# Side-chain recognition between a nanobody and TonB

The target was the energy transducer TonB from Taibaiella, possibly a single domain of it.

Target sequence: MKYLILILLFGVISPGLHAQQAIVANPVASVSEKERPQYPGGDAALKRYLCLNLRYPNKAIDQKIQGEVVVSFLIDEQGHISDIAATKGIGYGCDEEAIRVVKAMPKWQAGRLNGKPVKMTYNLPVVFELQEDGPEK

Starting nanobody, numbered sequentially along the chain: QVKLEESGGGLVQAGGSLRLSCAASGSTSRIYFMGWFRQAPGKEREFVADINWSDGETYYADSVKGRFTIYRDNYKNTVYLQMNSLKPEDTAVYYCNALRRFSPEEYWGQGTQVTVSS

Backbone model:
């Protein structure tokens, strides 16, 4: 689940707020001006990309290894990915596979602060889950 | 080995509604996404909507949000696209698409024509 941070306009439209007669230089008035980086096409496209490109390592299948790998990476102001690392792994080839899939991604849409592109770290959970297919062929 | 059969296309006046259906058969046990793409003449195929088979989560292109609804039959490998408030720019061939997890294969139907007249 992504918790989309609802951008709240503080102090401008909320008549119930105690009016700040001496408005301090907007310590929190920066409109949730921080926008997280996005995969091209949004979350739907990201999930489809993982579905199509993620392969289950044979060692993980053989040992019935399941779980979540978290891949951390930096997205720069132009959307380029760097500093790719598995910060939480499950082994048996899954960590390396998750990293490979991140490396193969297109450029992202950069994160923004106050409307300007900034570097941001993204933490991507990559789930390895075995499902029973019908009888073996 | 997954076969997709679309139905429900046709000619409709602007403001009208259509419901598309797509039934999946064959090796369907690991279908993870089913959904719809469309292609207008002279344009690239574009995403419309899909549904995640494992959690039921739905996704929509911005151009159709609020007008189109994707849902599945709980008892079949069938997905539906309810298209309301249709506009001439929705005219396209609509293609059913399915993805299986941990597989590079995409499965496509033959397409069904939707034509919205003004």
């Amino acid at each position: 689940m992504k918790y989309l941070i609802l951008i709240l306009l503080f102090g401008v439209i909320s008549p119930g707020l105690h009016a700040q007669q001496a408005i301090v230089a907007n310590p929190v008035a920066s409109v949730s001006e921080k926008e997280r980086p996005q995969y091209p096409g949004g979350d739907a496209a990201l999930k489809r990309y993982l579905c199509l490109n993620l392969r289950y390592p044979n060692k993980a299948i053989d040992q019935k290894i399941q779980g979540e790998v978290v891949v951390s990476f930096l997205i720069d102001e132009q959307g380029h990915i760097s500093d790719i690392a598995a910060t939480k792994g499950i082994g048996y080839g899954c960590d390396e596979e998750a990293i490979r899939v991140v490396k193969a991604m297109p450029k992202w849409q950069a994160g923004r602060l106050n409307g300007k592109p900034v570097k941001m770290t993204y933490n991507l959970p990559v789930v390895f889950e075995l499902q029973e297919d019908g009888p073996e062929k | 080995q997954v076969k997709l059969e679309e139905s429900g296309g046709g000619l409709v006046q602007a403001g009208g509604s259509l419901r598309l259906s797509c039934a999946a058969s064959g090796s369907t046990s690991r279908i993870y996404f089913m959904g719809w793409f469309r292609q207008a003449p002279g344009k690239e195929r574009e995403f419309v909507a899909d549904i995640n088979w494992s959690d039921g989560e739905t996704y929509y292109a911005d151009s159709v949000k609020g007008r189109f609804t994707i849902y599945r039959d709980n008892y079949k490998n069938t997905v539906y696209l309810q298209m309301n408030s249709l506009k001439p720019e929705d005219t396209a061939v609509y293609y059913c698409n399915a993805l299986r997890r941990f597989s590079p294969e995409e499965y496509w139907g033959q397409g069904t024509q939707v034509t919205v007249s003004s």

All structures and binding effects here are model predictions, and experiments might show something different.

## The CDR loops along the target helix

The first step, Y32F/D50E/F102Y, altered binder residues in every CDR. Y32 lay against the target's helical C51, D50 formed a salt bridge with target R48, and F102 rested among target L54, R55, Y56 and F128. The variant ranked lower, so the starting design remained the template. No reliable binding mode emerged, suggesting that at least one site was sensitive even to a hydroxyl or an extra methylene.

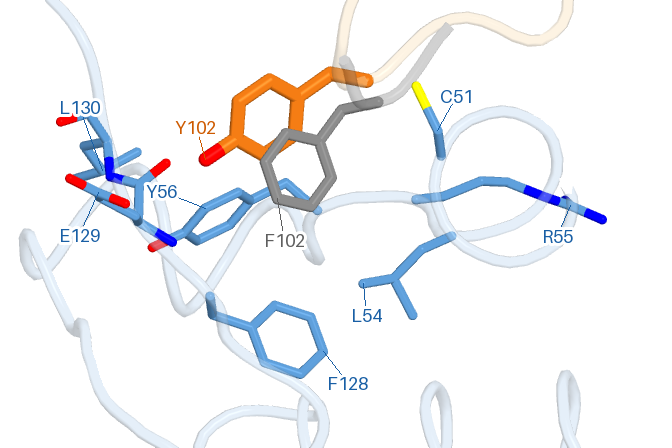
F102Y is overlaid on the template's pose near target L54, R55, Y56 and F128, with the old side chain gray, the new one orange and target residues blue. In every panel, a dashed line is a polar contact in that particular model; the description keeps to bonds found in a majority of the models.

In S29Y/Y59L, the CDR1 serine had only grazed target Q131 and D133, while the CDR2 tyrosine had packed against target A44 and K47 and hydrogen-bonded to that lysine. This design ranked higher and became the template. Y29 reached target G134, and L59 kept the contact with target A44. Binder D50 switched its salt bridge from target R48 to K47, binder E57 lost its own to K47, and binder R30 left target D133. The added aromatic surface or the rearranged charge pairs may have helped.

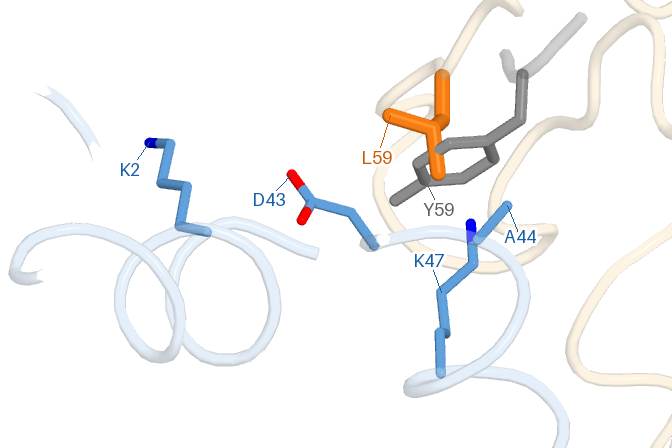
Y59L is shown beside target D43, A44 and K47.

Y29D/F102D put carboxylates in place of the binder rings that met target G134 and the patch around target Y56. In this template, F102 also made a backbone hydrogen bond with target C51. The design ranked far lower, with no trustworthy pose. Burying a charge in that largely nonpolar patch would probably be costly, although the loss of Y29 may have contributed.

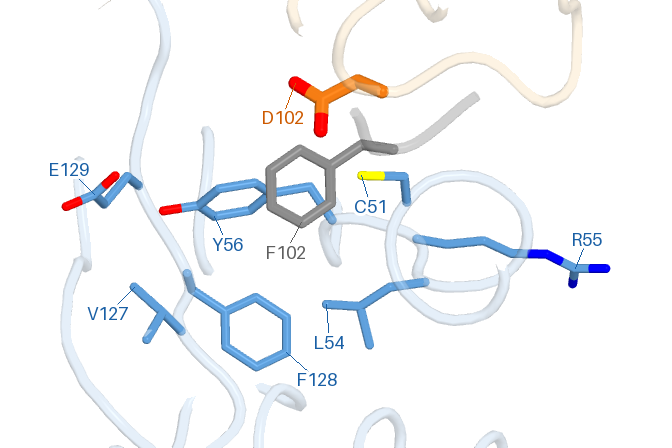
F102D is overlaid on the template's pose near target L54, R55, Y56 and F128.

Next, Y32R/F102L replaced the binder's tyrosine on target C51 and the same CDR3 phenylalanine. It too ranked far lower, and its placement was uncertain. Leucine retained hydrophobicity but may have lacked the necessary flat shape, while arginine brought positive charge toward an already basic helix.

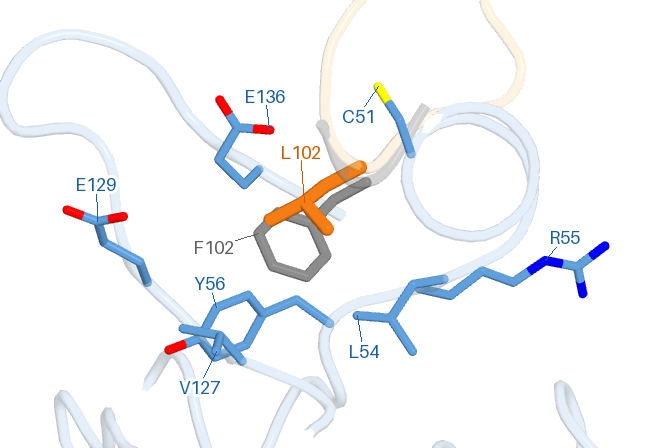
F102L is shown with target C51, L54, R55 and Y56.

W53F/L59I/L99E involved binder W53, which had no stable contact, L59 on target A44, and CDR3's L99 against target R48 and L52. The result ranked far below the template and gave no dependable complex. Glutamate might have paired with the arginine, but probably made a poor substitute for leucine's nonpolar packing. The CDR2 changes could also have mattered.

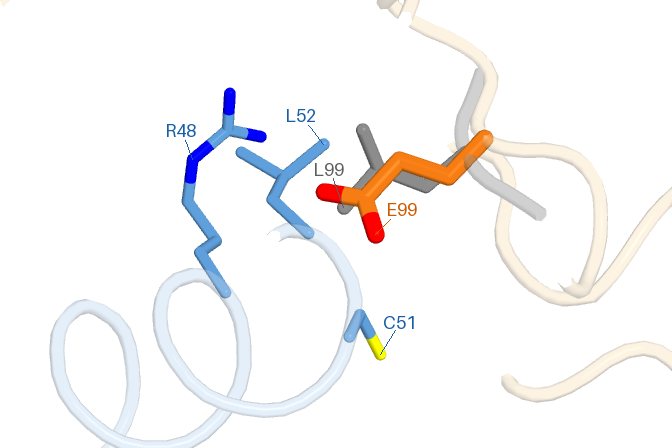
L99E is overlaid on the template's pose beside target R48, C51 and L52.

W53Y/L59V/F102S revisited the binder's noncontacting tryptophan, its leucine on target A44 and its ring beside target Y56. A much lower ranking followed, again without a settled pose. Serine plausibly left the ring's site unfilled, and the shorter, beta-branched valine may have fitted the helix less well.

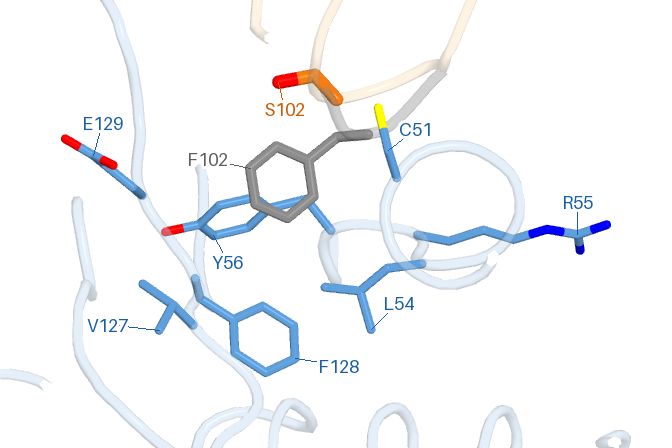
F102S is shown with target L54, R55, Y56 and F128.

Y29S/F33I/S103Q changed binder Y29 at target G134, F33 against target K47 and C51, and S103, which brushed target C51, L52 and L54. This combination ranked far lower and could not be placed reliably. Serine had been tolerated at position 29 in the starting design, so suspicion fell more on the branched isoleucine or the bulkier glutamine.

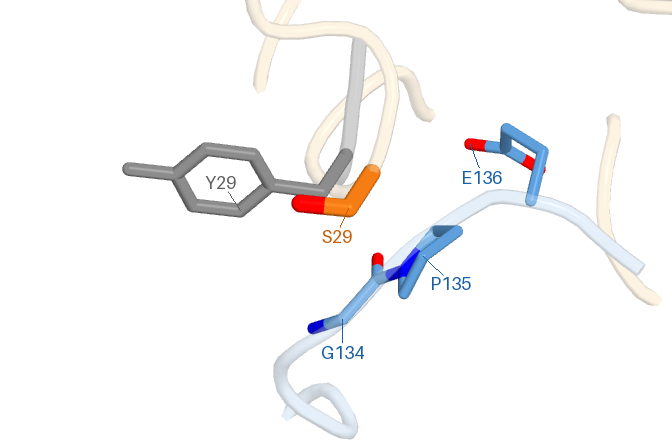
Y29S is overlaid on the template's pose near target G134, P135 and E136.

## The base of CDR1 and the CDR3 loop

M34I/G35A concerned binder residues at the end of CDR1, neither in steady contact with TonB. The variant ranked higher and was carried forward as the template. I34 still made no lasting contact, and A35 only skimmed target R48. The contacts explained little, though firmer packing within the nanobody was one possibility.

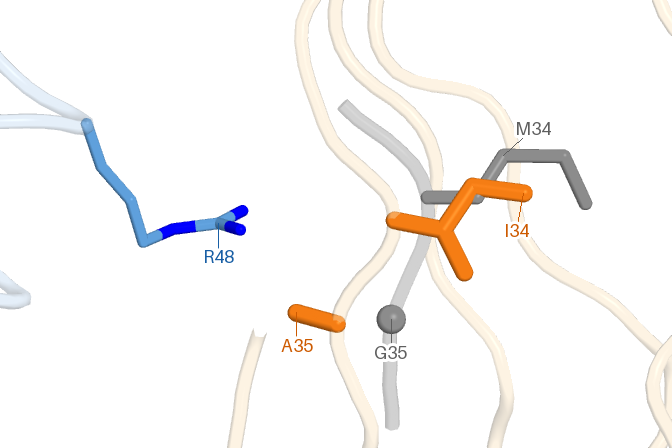
M34I and G35A are shown with target R48.

Before F33Q/P104E, binder F33 lay across target K47, R48 and C51, and CDR3's P104 lightly touched target L52. The pair ranked much lower. Q33 merely brushed target K47 and R48, and E104 grazed target L52 and R55. Binder F102 lost its backbone hydrogen bond with target C51, and binder E106 its packing against target L52. Glutamine probably offered too little nonpolar surface, and removing proline may have loosened CDR3.

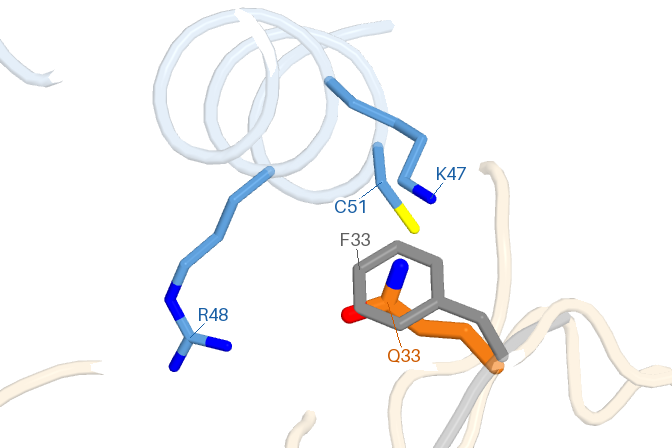
F33Q is shown against target K47, R48 and C51.

With Y32M/E106R, the binder exchanged its ring on target C51 and the CDR3 glutamate that formed a salt bridge with target R48 and leaned on target L52. It ranked far lower, with no credible pose. Repulsion between arginines was a likely cause, but the methionine could not be excluded.

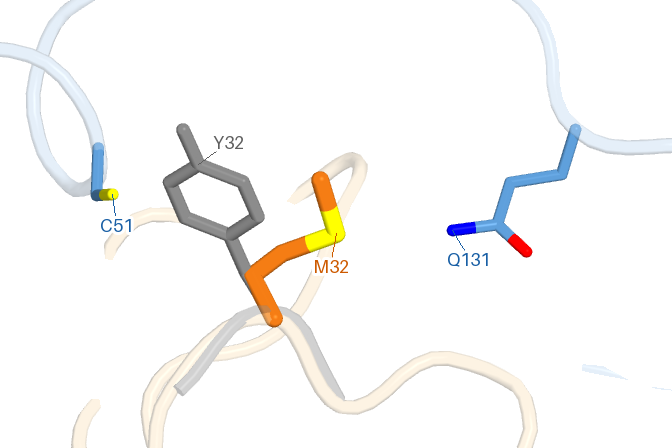
Y32M is overlaid on the template's pose near target C51 and Q131.

N97W/R101V/E106N targeted CDR3's polar contacts. Binder N97 hydrogen-bonded to target R48, and E106 paired with the same arginine. Binder R101 packed against target V127, hydrogen-bonded to its backbone and formed a salt bridge with target E129. The ranking was far lower, and no convincing complex formed. The changes presumably weakened attachment to both helix and strand, while tryptophan may have crowded target R48.

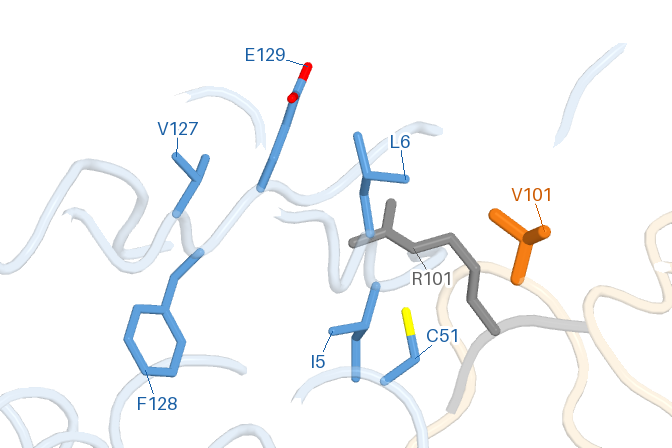
R101V is shown with target V127, F128 and E129.

## The surface facing target K47

D50N/F102M changed the binder aspartate paired with target K47 and the phenylalanine beside target Y56. This step ranked far lower and left the binding mode unresolved. Asparagine kept the size but not the charge, and flexible methionine may have been unable to stand in for a rigid ring.

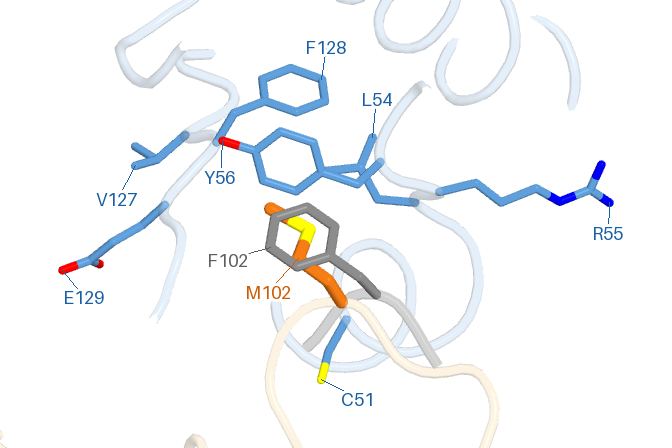
F102M is shown with target L54, R55, Y56 and F128.

D50Y/L59M addressed that same salt bridge and binder L59, now lying against target D43 and A44. The design ranked lower. Y50 packed on target A44 and hydrogen-bonded to target K47, while M59 touched target D43, A44 and K47. The broader contact apparently did not make up for the lost charge pair.

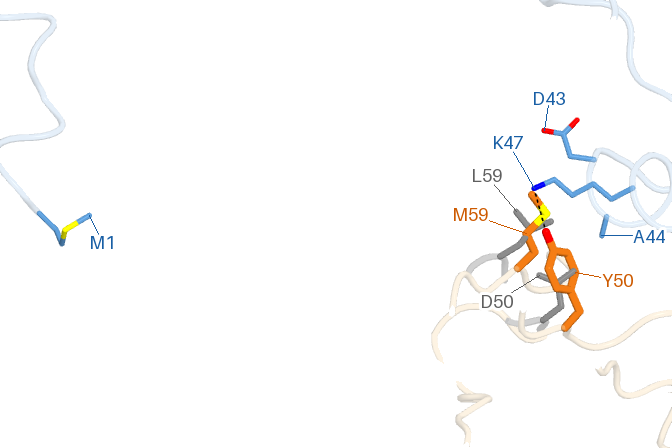
D50Y and L59M are shown beside target D43, A44 and K47.

D50T/R100K paired another change to the binder's partner for target K47 with one at CDR3's R100, which scarcely touched target C51. It ranked far below the template, without a reliable pose. Because lysine preserved the charge at a marginal contact, losing the carboxylate seemed the likelier cause.

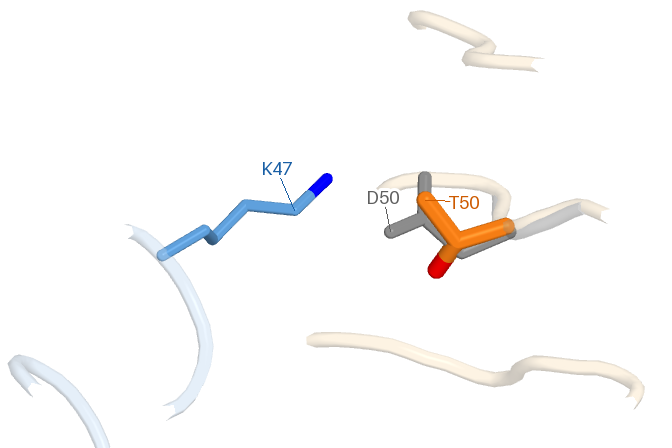
D50T is overlaid on the template's pose beside target K47.

F33L/N52I/E105V changed binder F33, spanning target K47, R48 and C51, together with N52, which lacked a stable contact, and E105, which grazed target L52. The variant ranked higher and became the template. L33 packed only against target K47, I52 brushed that lysine, and V105 stayed lightly against target L52. The contacts did not explain the gain, although nonpolar side chains may have suited these edges of the interface.

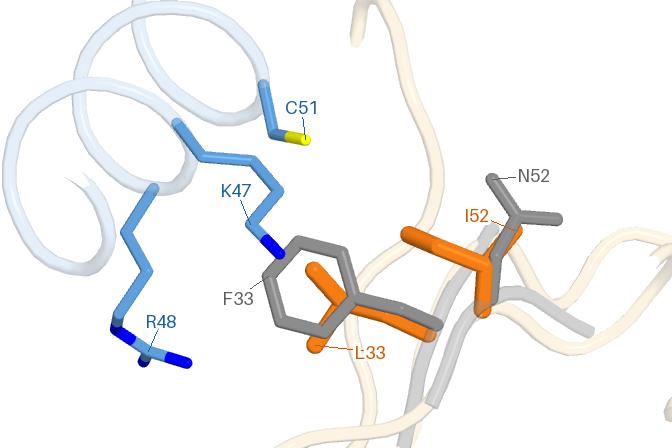
F33L and N52I are shown with target K47, R48 and C51.

## The interface as a whole

That design was the best overall. It combined S29Y/F33L/M34I/G35A/N52I/Y59L/E105V, ranked far higher than the start and had a confidently predicted interface.

Final nanobody: QVKLEESGGGLVQAGGSLRLSCAASGSTYRIYLIAWFRQAPGKEREFVADIIWSDGETLYADSVKGRFTIYRDNYKNTVYLQMNSLKPEDTAVYYCNALRRFSPVEYWGQGTQVTVSS

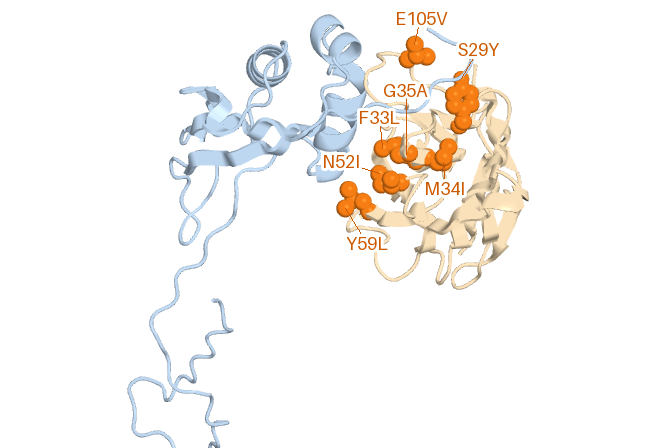
The final complex is shown with TonB pale blue, the nanobody pale orange and side chains that differ from the start as orange spheres.

The predictions favored a binder that met the target helix with both charge and nonpolar surface. Binder D50 paired with target K47, while binder E106 and N97 engaged target R48. Around them, binder L33, F37, F47, L59 and L99 covered the helix, and Y32 rested on target C51. Beyond it, phenylalanine was favored at binder position 102, against target L54, R55, Y56 and F128. The backbones of binder F102 and S103 bonded to target C51, binder R101 held the backbone of target V127, and binder Y29 and R30 met target D133.

Since changes always came in groups, individual preferences remained inferences. The predictions favored leucine at binder positions 33 and 59, and allowed added hydrophobic character at 29, 35, 52 and 105. They argued against replacing binder F102, D50 or Y32 even conservatively, putting polar side chains at 33 or 99, or removing the partners of target R48.